# Nanobody substitutions against an isochorismatase-like protein

The target is an isochorismatase-like domain-containing protein from Bacillales.

Target sequence: MIRKTALLIIDAQVGIIEGQLGPVFQPSTLVQTLKKVREDAYSKGIPVLYVQDADVGEVGSDDFAIHPEIAPLPSETVIQKLATDSFHGTDLHEKLQALGINHLVITGCKTEYCIDSACRKATTLGYDVTLVKDGHSTSDNQVLSAEQIIAHHNTCLHGLGNIEPFILVRESTEDIFAPTHDSYR

Starting nanobody, numbered sequentially: QVQLVESGGGSVQAGGSLRLSCAASGSTFSLLAMAWFRQAPGKGREGVAVILSDGTRRDAVKGRFTISQDNAKNTLYLQMNSLKPEDTAMYYCAAGSRNSPHGYAGGPRSIDYWGQGTQVTVSS

Structure prediction before any mutation:
């Protein structure tokens, strides 16, 4: 099977990453990982798509903006969503299909919300998924620390599938735009 | 349903203090967070401070403002010290009853209830 890969950067917005009322775990580290992964995607000709949650500050506010260190190029797709699921009520699936994409590299925020939802939904839509192990983050909740949530999701999502399509969790330092899913079939 | 009514706004000289109050009524025990937001002329609303149902507090003004709550009176407070002209804004009490994947970054779907606002004006 010929694999065509896109990088998806979900909700990497100032109001989530460095939000004064609830920043993510290790926000500077996350931004540097996303920057590195994006530059690697560019060097390999991988299209980069962004998702912005319209429920993060008001549209046009500083909080709504994608973090300046990883701001989209003018030609890059930016999709606004209102739901947790990046595919729900958006044209993300249609845009990925128009590019012939069948493998998604997923990064962004938050681990147990929009990242979890996107990873699972993508497999039901027929995408193989690579979740970047160190490319997502979240905040503490009342039960678990952010670090525990991240580690838990990296464990439980790894290998999770919907018959043929499934998720592999890989570190940003690997060749993540070359999918390895066929080695496990 | 929850109703929020702010009070305590007014005019003050730079360096001064004000204490805002927010009386909450209705079905308040379902709330997960209460917060103060502000909106300066020509700007969007921004979060100033939040208190979570477990008592955890966060603020955005480097310790100059302190959020507190009197659960017995269903009242939220914002103690505002060392006020600066840039703190001039309409201040809103806000409350949410859902988990917020955004950490209360102030999106319209993460806040279920808003007060009417109280004006704070800081003159130089």
């Amino acid at each position: 099977m010929i694999r065509k890969t896109a990088l998806l950067i979900i909700d990497a917005q100032v109001g989530i990453i460095e939000g004064q009322l609830g920043p993510v775990f290790q926000p500077s580290t996350l931004v540097q990982t996303l920057k590195k992964v994006r530059e690697d995607a560019y060097s390999k000709g991988i299209p980069v798509l962004y998702v912005q949650d319209a429920d993060v500050g008001e549209v046009g506010s500083d909080d709504f903006a994608i973090h300046p260190e990883i701001a989209p190029l003018p030609s890059e797709t930016v999709i606004q969503k209102l739901a947790t699921d990046s595919f729900h009520g958006t044209d993300l699936h249609e845009k990925l299909q128009a590019l012939g994409i069948n493998h998604l590299v997923i990064t962004g925020c938050k681990t147990e919300y929009c990242i979890d939802s996107a990873c699972r939904k993508a497999t039901t839509l027929g995408y193989d998924v690579t979740l970047v192990k160190d490319g997502h983050s979240t905040s503490d909740n009342q039960v678990l620390s952010a670090e525990q949530i991240i580690a838990h999701h990296n464990t439980c999502l790894h290998g999770l599938g919907n018959i043929e399509p499934f998720i592999l969790v890989r570190e940003s330092t690997e060749d993540i735009f070359a999918p390895t899913h066929d080695s496990y079939r | 349903q929850v109703q929020l009514v702010e009070s305590g706004g007014g005019s003050v000289q730079a360096g001064g203090s004000l204490r805002l109050s927010c009386a909450a009524s209705g079905s308040t025990f379902s709330l997960l967070a209460m917060a103060w937001f502000r909106q300066a002329p020509g700007k969007g609303r921004e979060g100033v401070a939040v208190i979570l149902s477990d008592g955890t507090r966060r603020d955005a003004v480097k310790g100059r403002f302190t959020i507190s709550q009197d659960n017995a009176k269903n009242t939220l407070y914002l103690q505002m010290n060392s006020l600066k002209p840039e703190d001039t804004a309409m201040y809103y009490c806000a409350a949410g009853s859902r988990n917020s994947p955004h950490g209360y970054a102030g999106g319209p779907r993460s806040i279920d209830y808003w007060g009417q606002g109280t004006q704070v004006t800081v003159s130089s």

All structures and outcomes here are computed, and no binding has been measured.

## Pro101→Val/Gly103→Ser

Predicted affinity following Pro101→Val/Gly103→Ser turns out essentially unchanged. In CDR3, Val101 packs against target Tyr113, as proline does, and adds target Lys110, while Ser103 remains peripheral. Binder His102 loses its packing on target Asp55, so gains and losses may cancel. The starting design remains the incumbent.

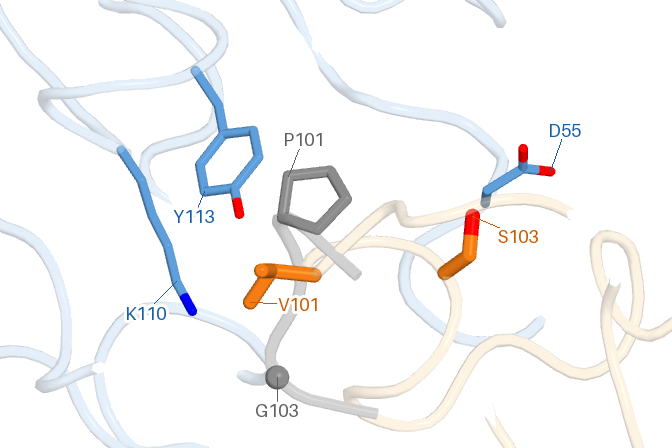
Pro101→Val/Gly103→Ser beside target Asp55, Lys110 and Tyr113, with old side chains gray, new ones orange and target residues blue. In every panel, a dashed line is a polar contact in that particular model; the text counts only contacts that most of the models share.

## Pro101→Ser/Arg109→Ile

For Pro101→Ser/Arg109→Ile, the prediction is that binding is up. The pose shifts, and Ser101 trades packing on target Tyr113 for a hydrogen bond to target Asp53 and packing on Thr84. Ile109, also in CDR3, keeps arginine's backbone bond to target Asp55 and its packing on Asp55 and Leu82, and adds Ala54. A hydroxyl plausibly suits the carboxylate, and a branched hydrocarbon the alanine and leucine. Both substitutions enter the incumbent.

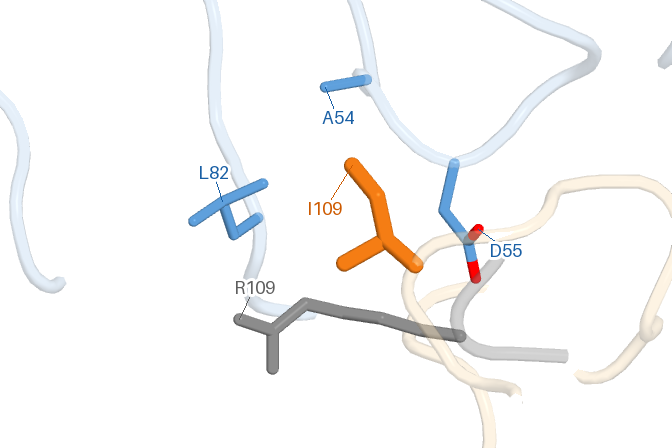
Arg109→Ile with target Ala54, Asp55 and Leu82.

## Arg57→Phe/Gly103→Ser/Ile109→Val

As a variant of the incumbent, Arg57→Phe/Gly103→Ser/Ile109→Val is a weaker predicted binder. CDR2 position 57 makes no lasting contact in either form, and Ser103 only grazes the target. Val109 retains the backbone bond and target Leu82 but no longer packs on Ala54 or Asp55. The shorter side chain is a likely, though not isolated, cause.

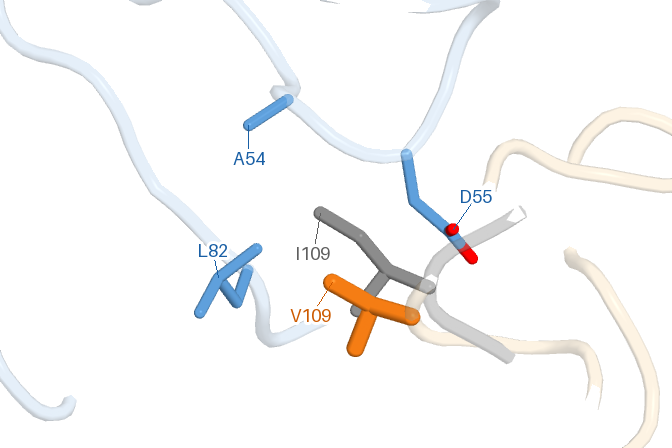
Ile109→Val with target Ala54, Asp55 and Leu82.

## Ser100→Ile/Gly107→Asn

Ser100→Ile/Gly107→Asn pushes predicted binding sharply downward. Both original CDR3 residues are small and lie at the edge of target Asp55, with Gly107 also near target Gly57. The mutant cannot be placed reliably, so crowding or altered loop geometry is only a conjecture.

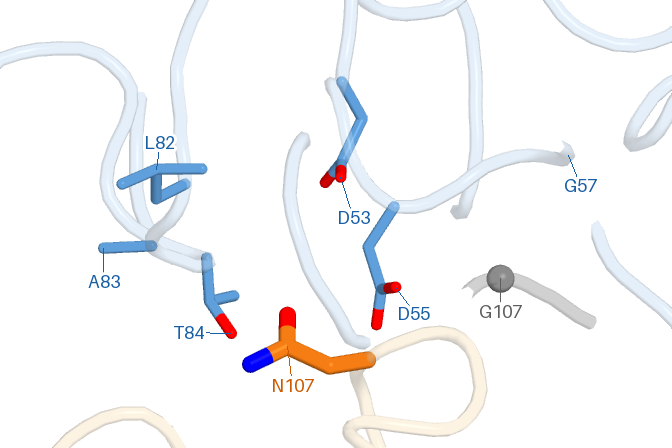
Gly107→Asn, laid onto the incumbent's pose, with target Asp53, Asp55, Gly57, Leu82, Ala83 and Thr84.

## Asp59→Gly/Ile109→Pro

Asp59→Gly/Ile109→Pro leaves the nanobody a weaker binder in the model. CDR2 position 59 stays marginal, but Pro109 loses all of isoleucine's contacts. Proline has no amide hydrogen to donate to target Asp55, and neighbouring Ser110 loses its backbone bond to that residue too. A new salt bridge from binder Arg98 to the same aspartate apparently cannot compensate.

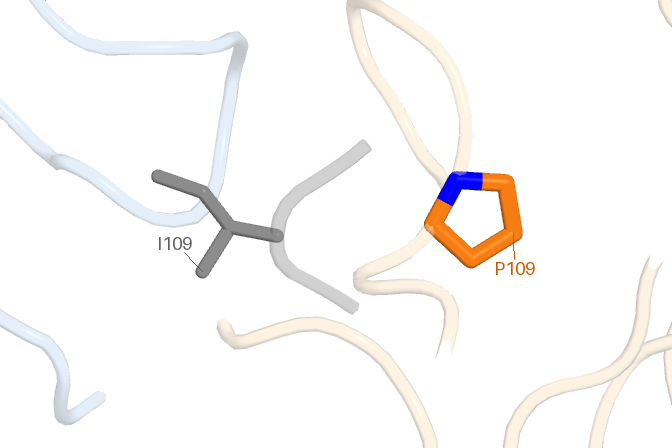
Ile109→Pro, with the old binder laid onto the new pose and no target residue near enough to draw.

## Gly107→Thr/Ser110→Thr

The Gly107→Thr/Ser110→Thr mutant is predicted to engage the target less strongly than the incumbent does. Ser110 bonds to target Asp55 through both backbone and side chain, whereas Thr110 scarcely reaches it. The pose shifts, bringing binder Thr107 and Ala105 against target Leu21. This new packing seems a poor exchange for the hydrogen bonds.

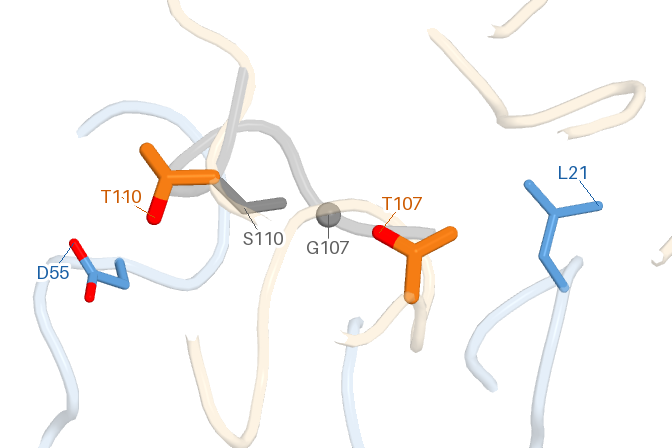
Gly107→Thr/Ser110→Thr, with the old binder laid onto the new pose, beside target Leu21 and Asp55.

## Asn99→Arg/Gly106→Val

Computed affinity following Asn99→Arg/Gly106→Val turns out higher. In CDR3, Asn99 has no stable partner, whereas the longer arginine hydrogen-bonds to target Tyr113 and packs against it. Val106 makes no persistent contact, but binder Tyr104 gains a bond to the target Leu21 backbone, and Pro108 settles on target Asp55 and Gly57. Arginine's reach and a stiffer loop may both contribute. The pair is carried forward.

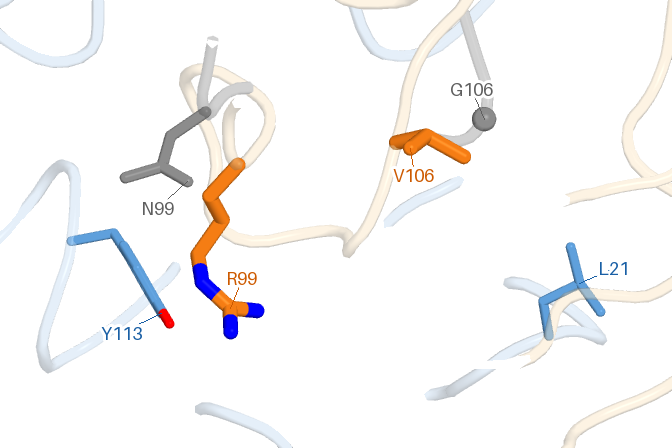
Asn99→Arg/Gly106→Val with target Leu21 and Tyr113.

## Leu32→Ala/Ala33→Gln/Arg58→Tyr

The model's call for Leu32→Ala/Ala33→Gln/Arg58→Tyr is that binding is up. The two CDR1 positions stay off the target. In CDR2, Tyr58 reproduces arginine's packing on target Leu21 and its bond to the target Asp140 backbone, without the charge.

Elsewhere, binder Thr56 gains packing on target Asn141, Val106 reaches target Val56, and His102 exchanges contacts with target Asp53 and Asp55 for a backbone bond to Lys110. The benefit may therefore be indirect. All three substitutions join the incumbent.

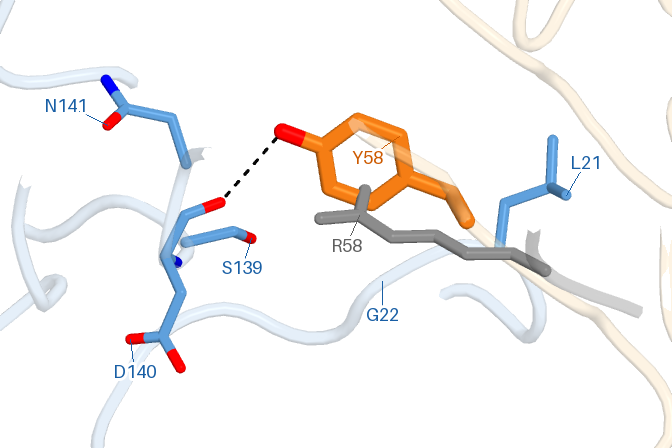
Arg58→Tyr with target Leu21, Gly22, Ser139, Asp140 and Asn141.

## His102→Tyr/Ala105→Ile

Relative to the incumbent, His102→Tyr/Ala105→Ile is a much weaker predicted binder. His102 nestles among target Ile16, Asp55 and Val56, while Ala105 brushes target Leu21. Both CDR3 replacements add bulk that may not fit, but the mutant has no trustworthy pose in which to check this.

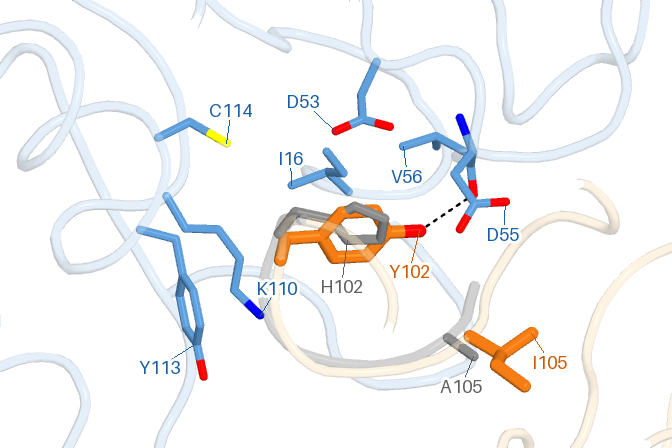
His102→Tyr/Ala105→Ile with target Ile16, Asp53, Asp55, Val56, Lys110, Tyr113 and Cys114.

## Val50→Tyr/Asp59→Ser

Val50→Tyr/Asp59→Ser drives modelled binding far downward. In CDR2, Tyr50 packs on target Leu21 just as valine does, and Ser59 remains marginal, so local contacts do not explain the drop. Binder Thr56, His102 and Val106 lose the contacts they have just gained, suggesting that the larger ring may disturb the loops' seating.

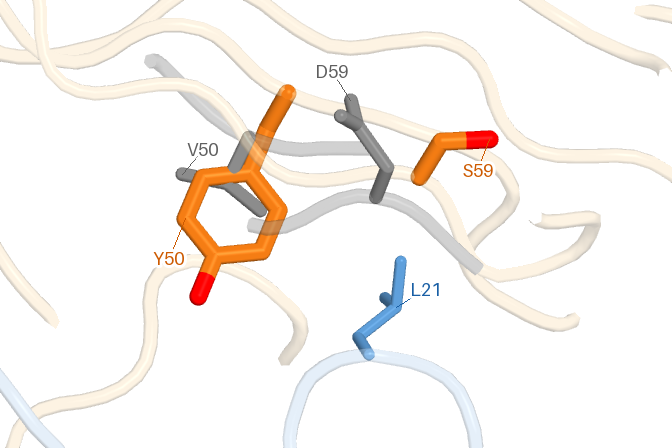
Val50→Tyr/Asp59→Ser with target Leu21.

## Gly55→Ile/Tyr58→Phe

Gly55→Ile/Tyr58→Phe leaves the nanobody with weaker expected binding. Phenylalanine lacks tyrosine's hydroxyl, and both the bond to the target Asp140 backbone and the firm packing on target Leu21 disappear. The hydroxyl may hold the ring in place. Binder Ile55 also loses glycine's slight contact with target Gln142, so either CDR2 substitution could contribute.

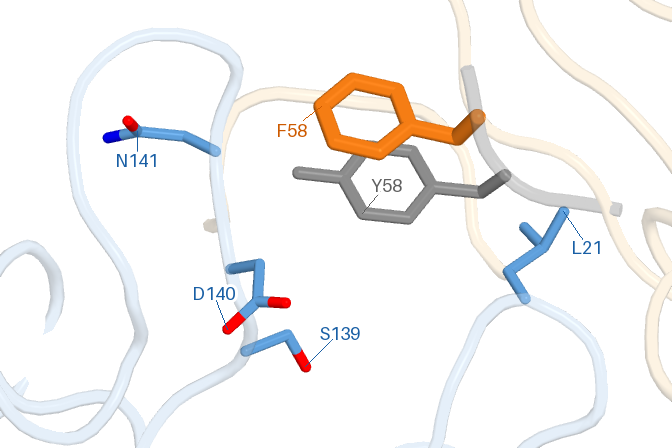
Tyr58→Phe with target Leu21, Ser139, Asp140 and Asn141.

## His102→Tyr/Ile109→Thr

The His102→Tyr/Ile109→Thr mutant is computed to engage the target far less strongly than the incumbent does. Tyr102 keeps most of histidine's contacts and adds a bond to the target Asp55 backbone. Thr109 gains a side-chain bond to Asp55 but abandons target Ala54 and Leu82. Lost nonpolar packing may outweigh the added bonds, although Tyr102 is also suspect, since both mutants carrying it fare badly.

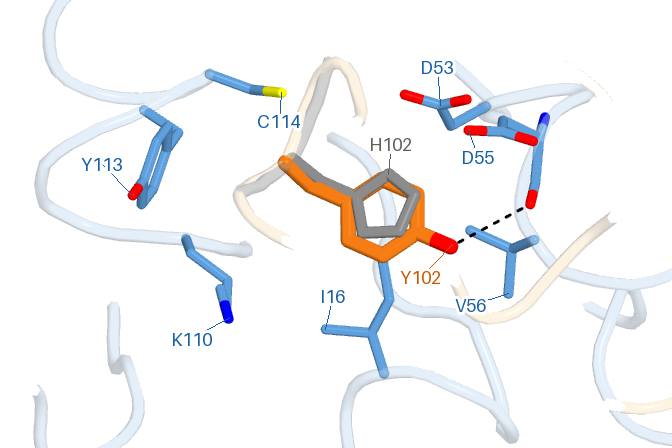
His102→Tyr with target Ile16, Asp53, Asp55, Val56, Lys110, Tyr113 and Cys114.

## Ser101→Val/Gly103→Arg

Predicted affinity following Ser101→Val/Gly103→Arg turns out much lower. Val101 packs on target Asp53, Ala83 and Thr84 but loses serine's hydrogen bonds to Asp53 and Thr84. Arg103, replacing a peripheral glycine, forms a salt bridge with target Glu112 and contacts Tyr113 and Asn141. Meanwhile, binder Thr56 and Tyr58 lose contacts with target Asn141 and Asp140. A nonpolar group against a carboxylate and displacement of CDR2 are both plausible costs.

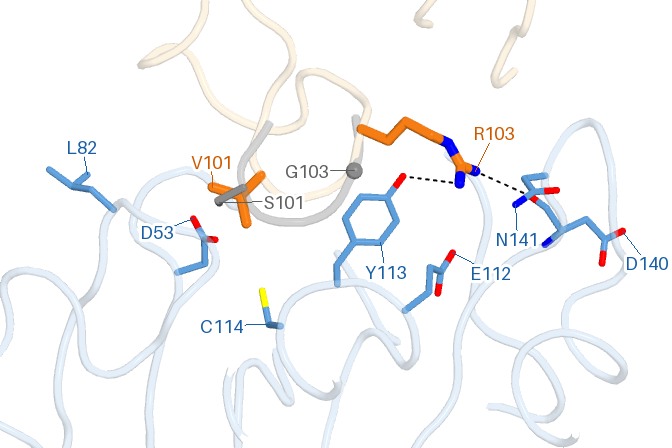
Ser101→Val/Gly103→Arg with target Asp53, Leu82, Glu112, Tyr113, Cys114, Asp140 and Asn141.

## Phe29→Ser/Thr56→Ser

For Phe29→Ser/Thr56→Ser, the computed call is that binding is up. CDR1 position 29 stays clear of the target. In CDR2, Ser56 replaces threonine's packing on target Asn141 and its bond to the Gln142 backbone with backbone and side-chain bonds to Gln142, perhaps because the smaller residue fits more closely. Framework Arg45 gains a salt bridge with target Glu58, and binder His102 bonds to target Asp11. Both substitutions are retained.

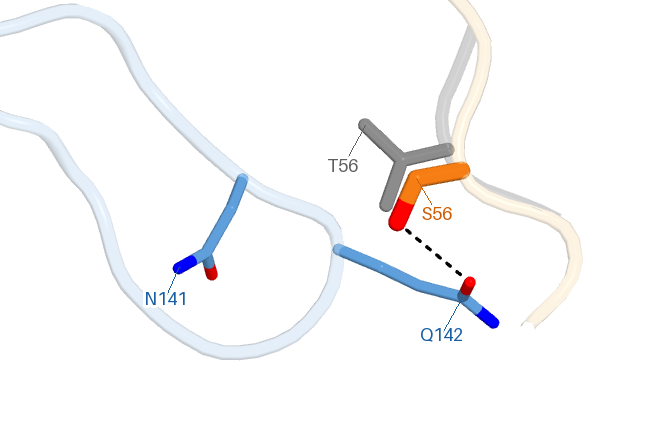
Thr56→Ser with target Asn141 and Gln142.

## Asp54→Ser/Gly107→Gln

Asp54→Ser/Gly107→Gln sends predicted binding steeply downward, and no dependable pose emerges. In the incumbent, CDR2 Asp54 only skims target Gln142, whereas Gly107 forms a backbone-to-backbone bond with target Asp55. That close approach may require glycine. All three mutants replacing it lose ground, though each carries a second substitution.

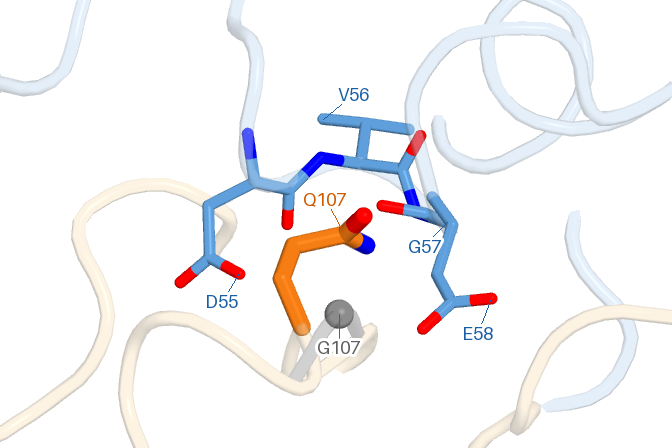
Gly107→Gln, laid onto the incumbent's pose, with target Asp55, Val56, Gly57 and Glu58.

## What the predictions favor

The best design is the incumbent established by Phe29→Ser/Thr56→Ser. Its predicted binding is far stronger than that of the starting nanobody, and its interface is modelled with moderate confidence.

Final sequence: QVQLVESGGGSVQAGGSLRLSCAASGSTSSLAQMAWFRQAPGKGREGVAVILSDGSRYDAVKGRFTISQDNAKNTLYLQMNSLKPEDTAMYYCAAGSRRSSHGYAVGPISIDYWGQGTQVTVSS

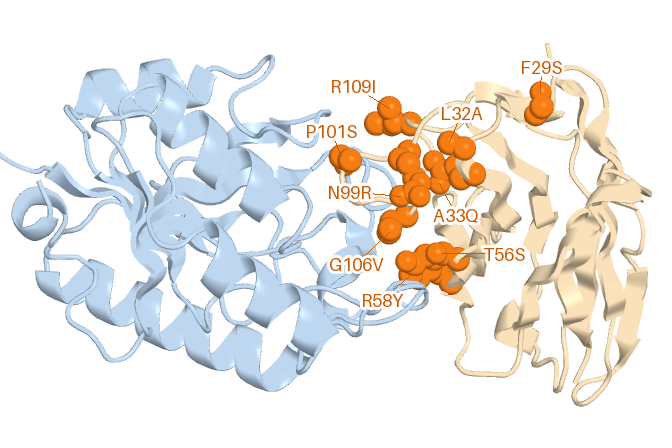
The final complex, with the target pale blue, the binder pale orange and side chains that differ from the start as orange spheres.

CDR3 carries most of the interface, gripping target Asp55 through the backbones of binder Gly107, Ile109 and Ser110. The predictions favor glycine at 107, serine at 110, and a nonpolar side chain at 109 long enough to cover target Ala54 and Leu82. They also favor a small hydroxyl at 101, facing target Asp53 and Thr84, and histidine at 102, which bonds to target Asp11 and Asp53 while packing on Ile16, Lys110 and Cys114. Binder Tyr104 and Val106 add packing on target Leu21 and Val56.

Outside CDR3, serine at 56 suits target Gln142, and framework Arg45 complements target Glu58. Binder Tyr58 and Arg99 arrive in improved mutants, but neither is among the final model's main contacts.

The predictions discourage proline or shorter residues at binder position 109, any side chain at 107, removal of the hydroxyl at 58 or 101, and added bulk at 50 or 102. Because these substitutions are all tested in combination, each attribution is an inference. New contacts alone are a poor guide, as mutants that gain a salt bridge while losing established hydrogen bonds are predicted to bind more weakly.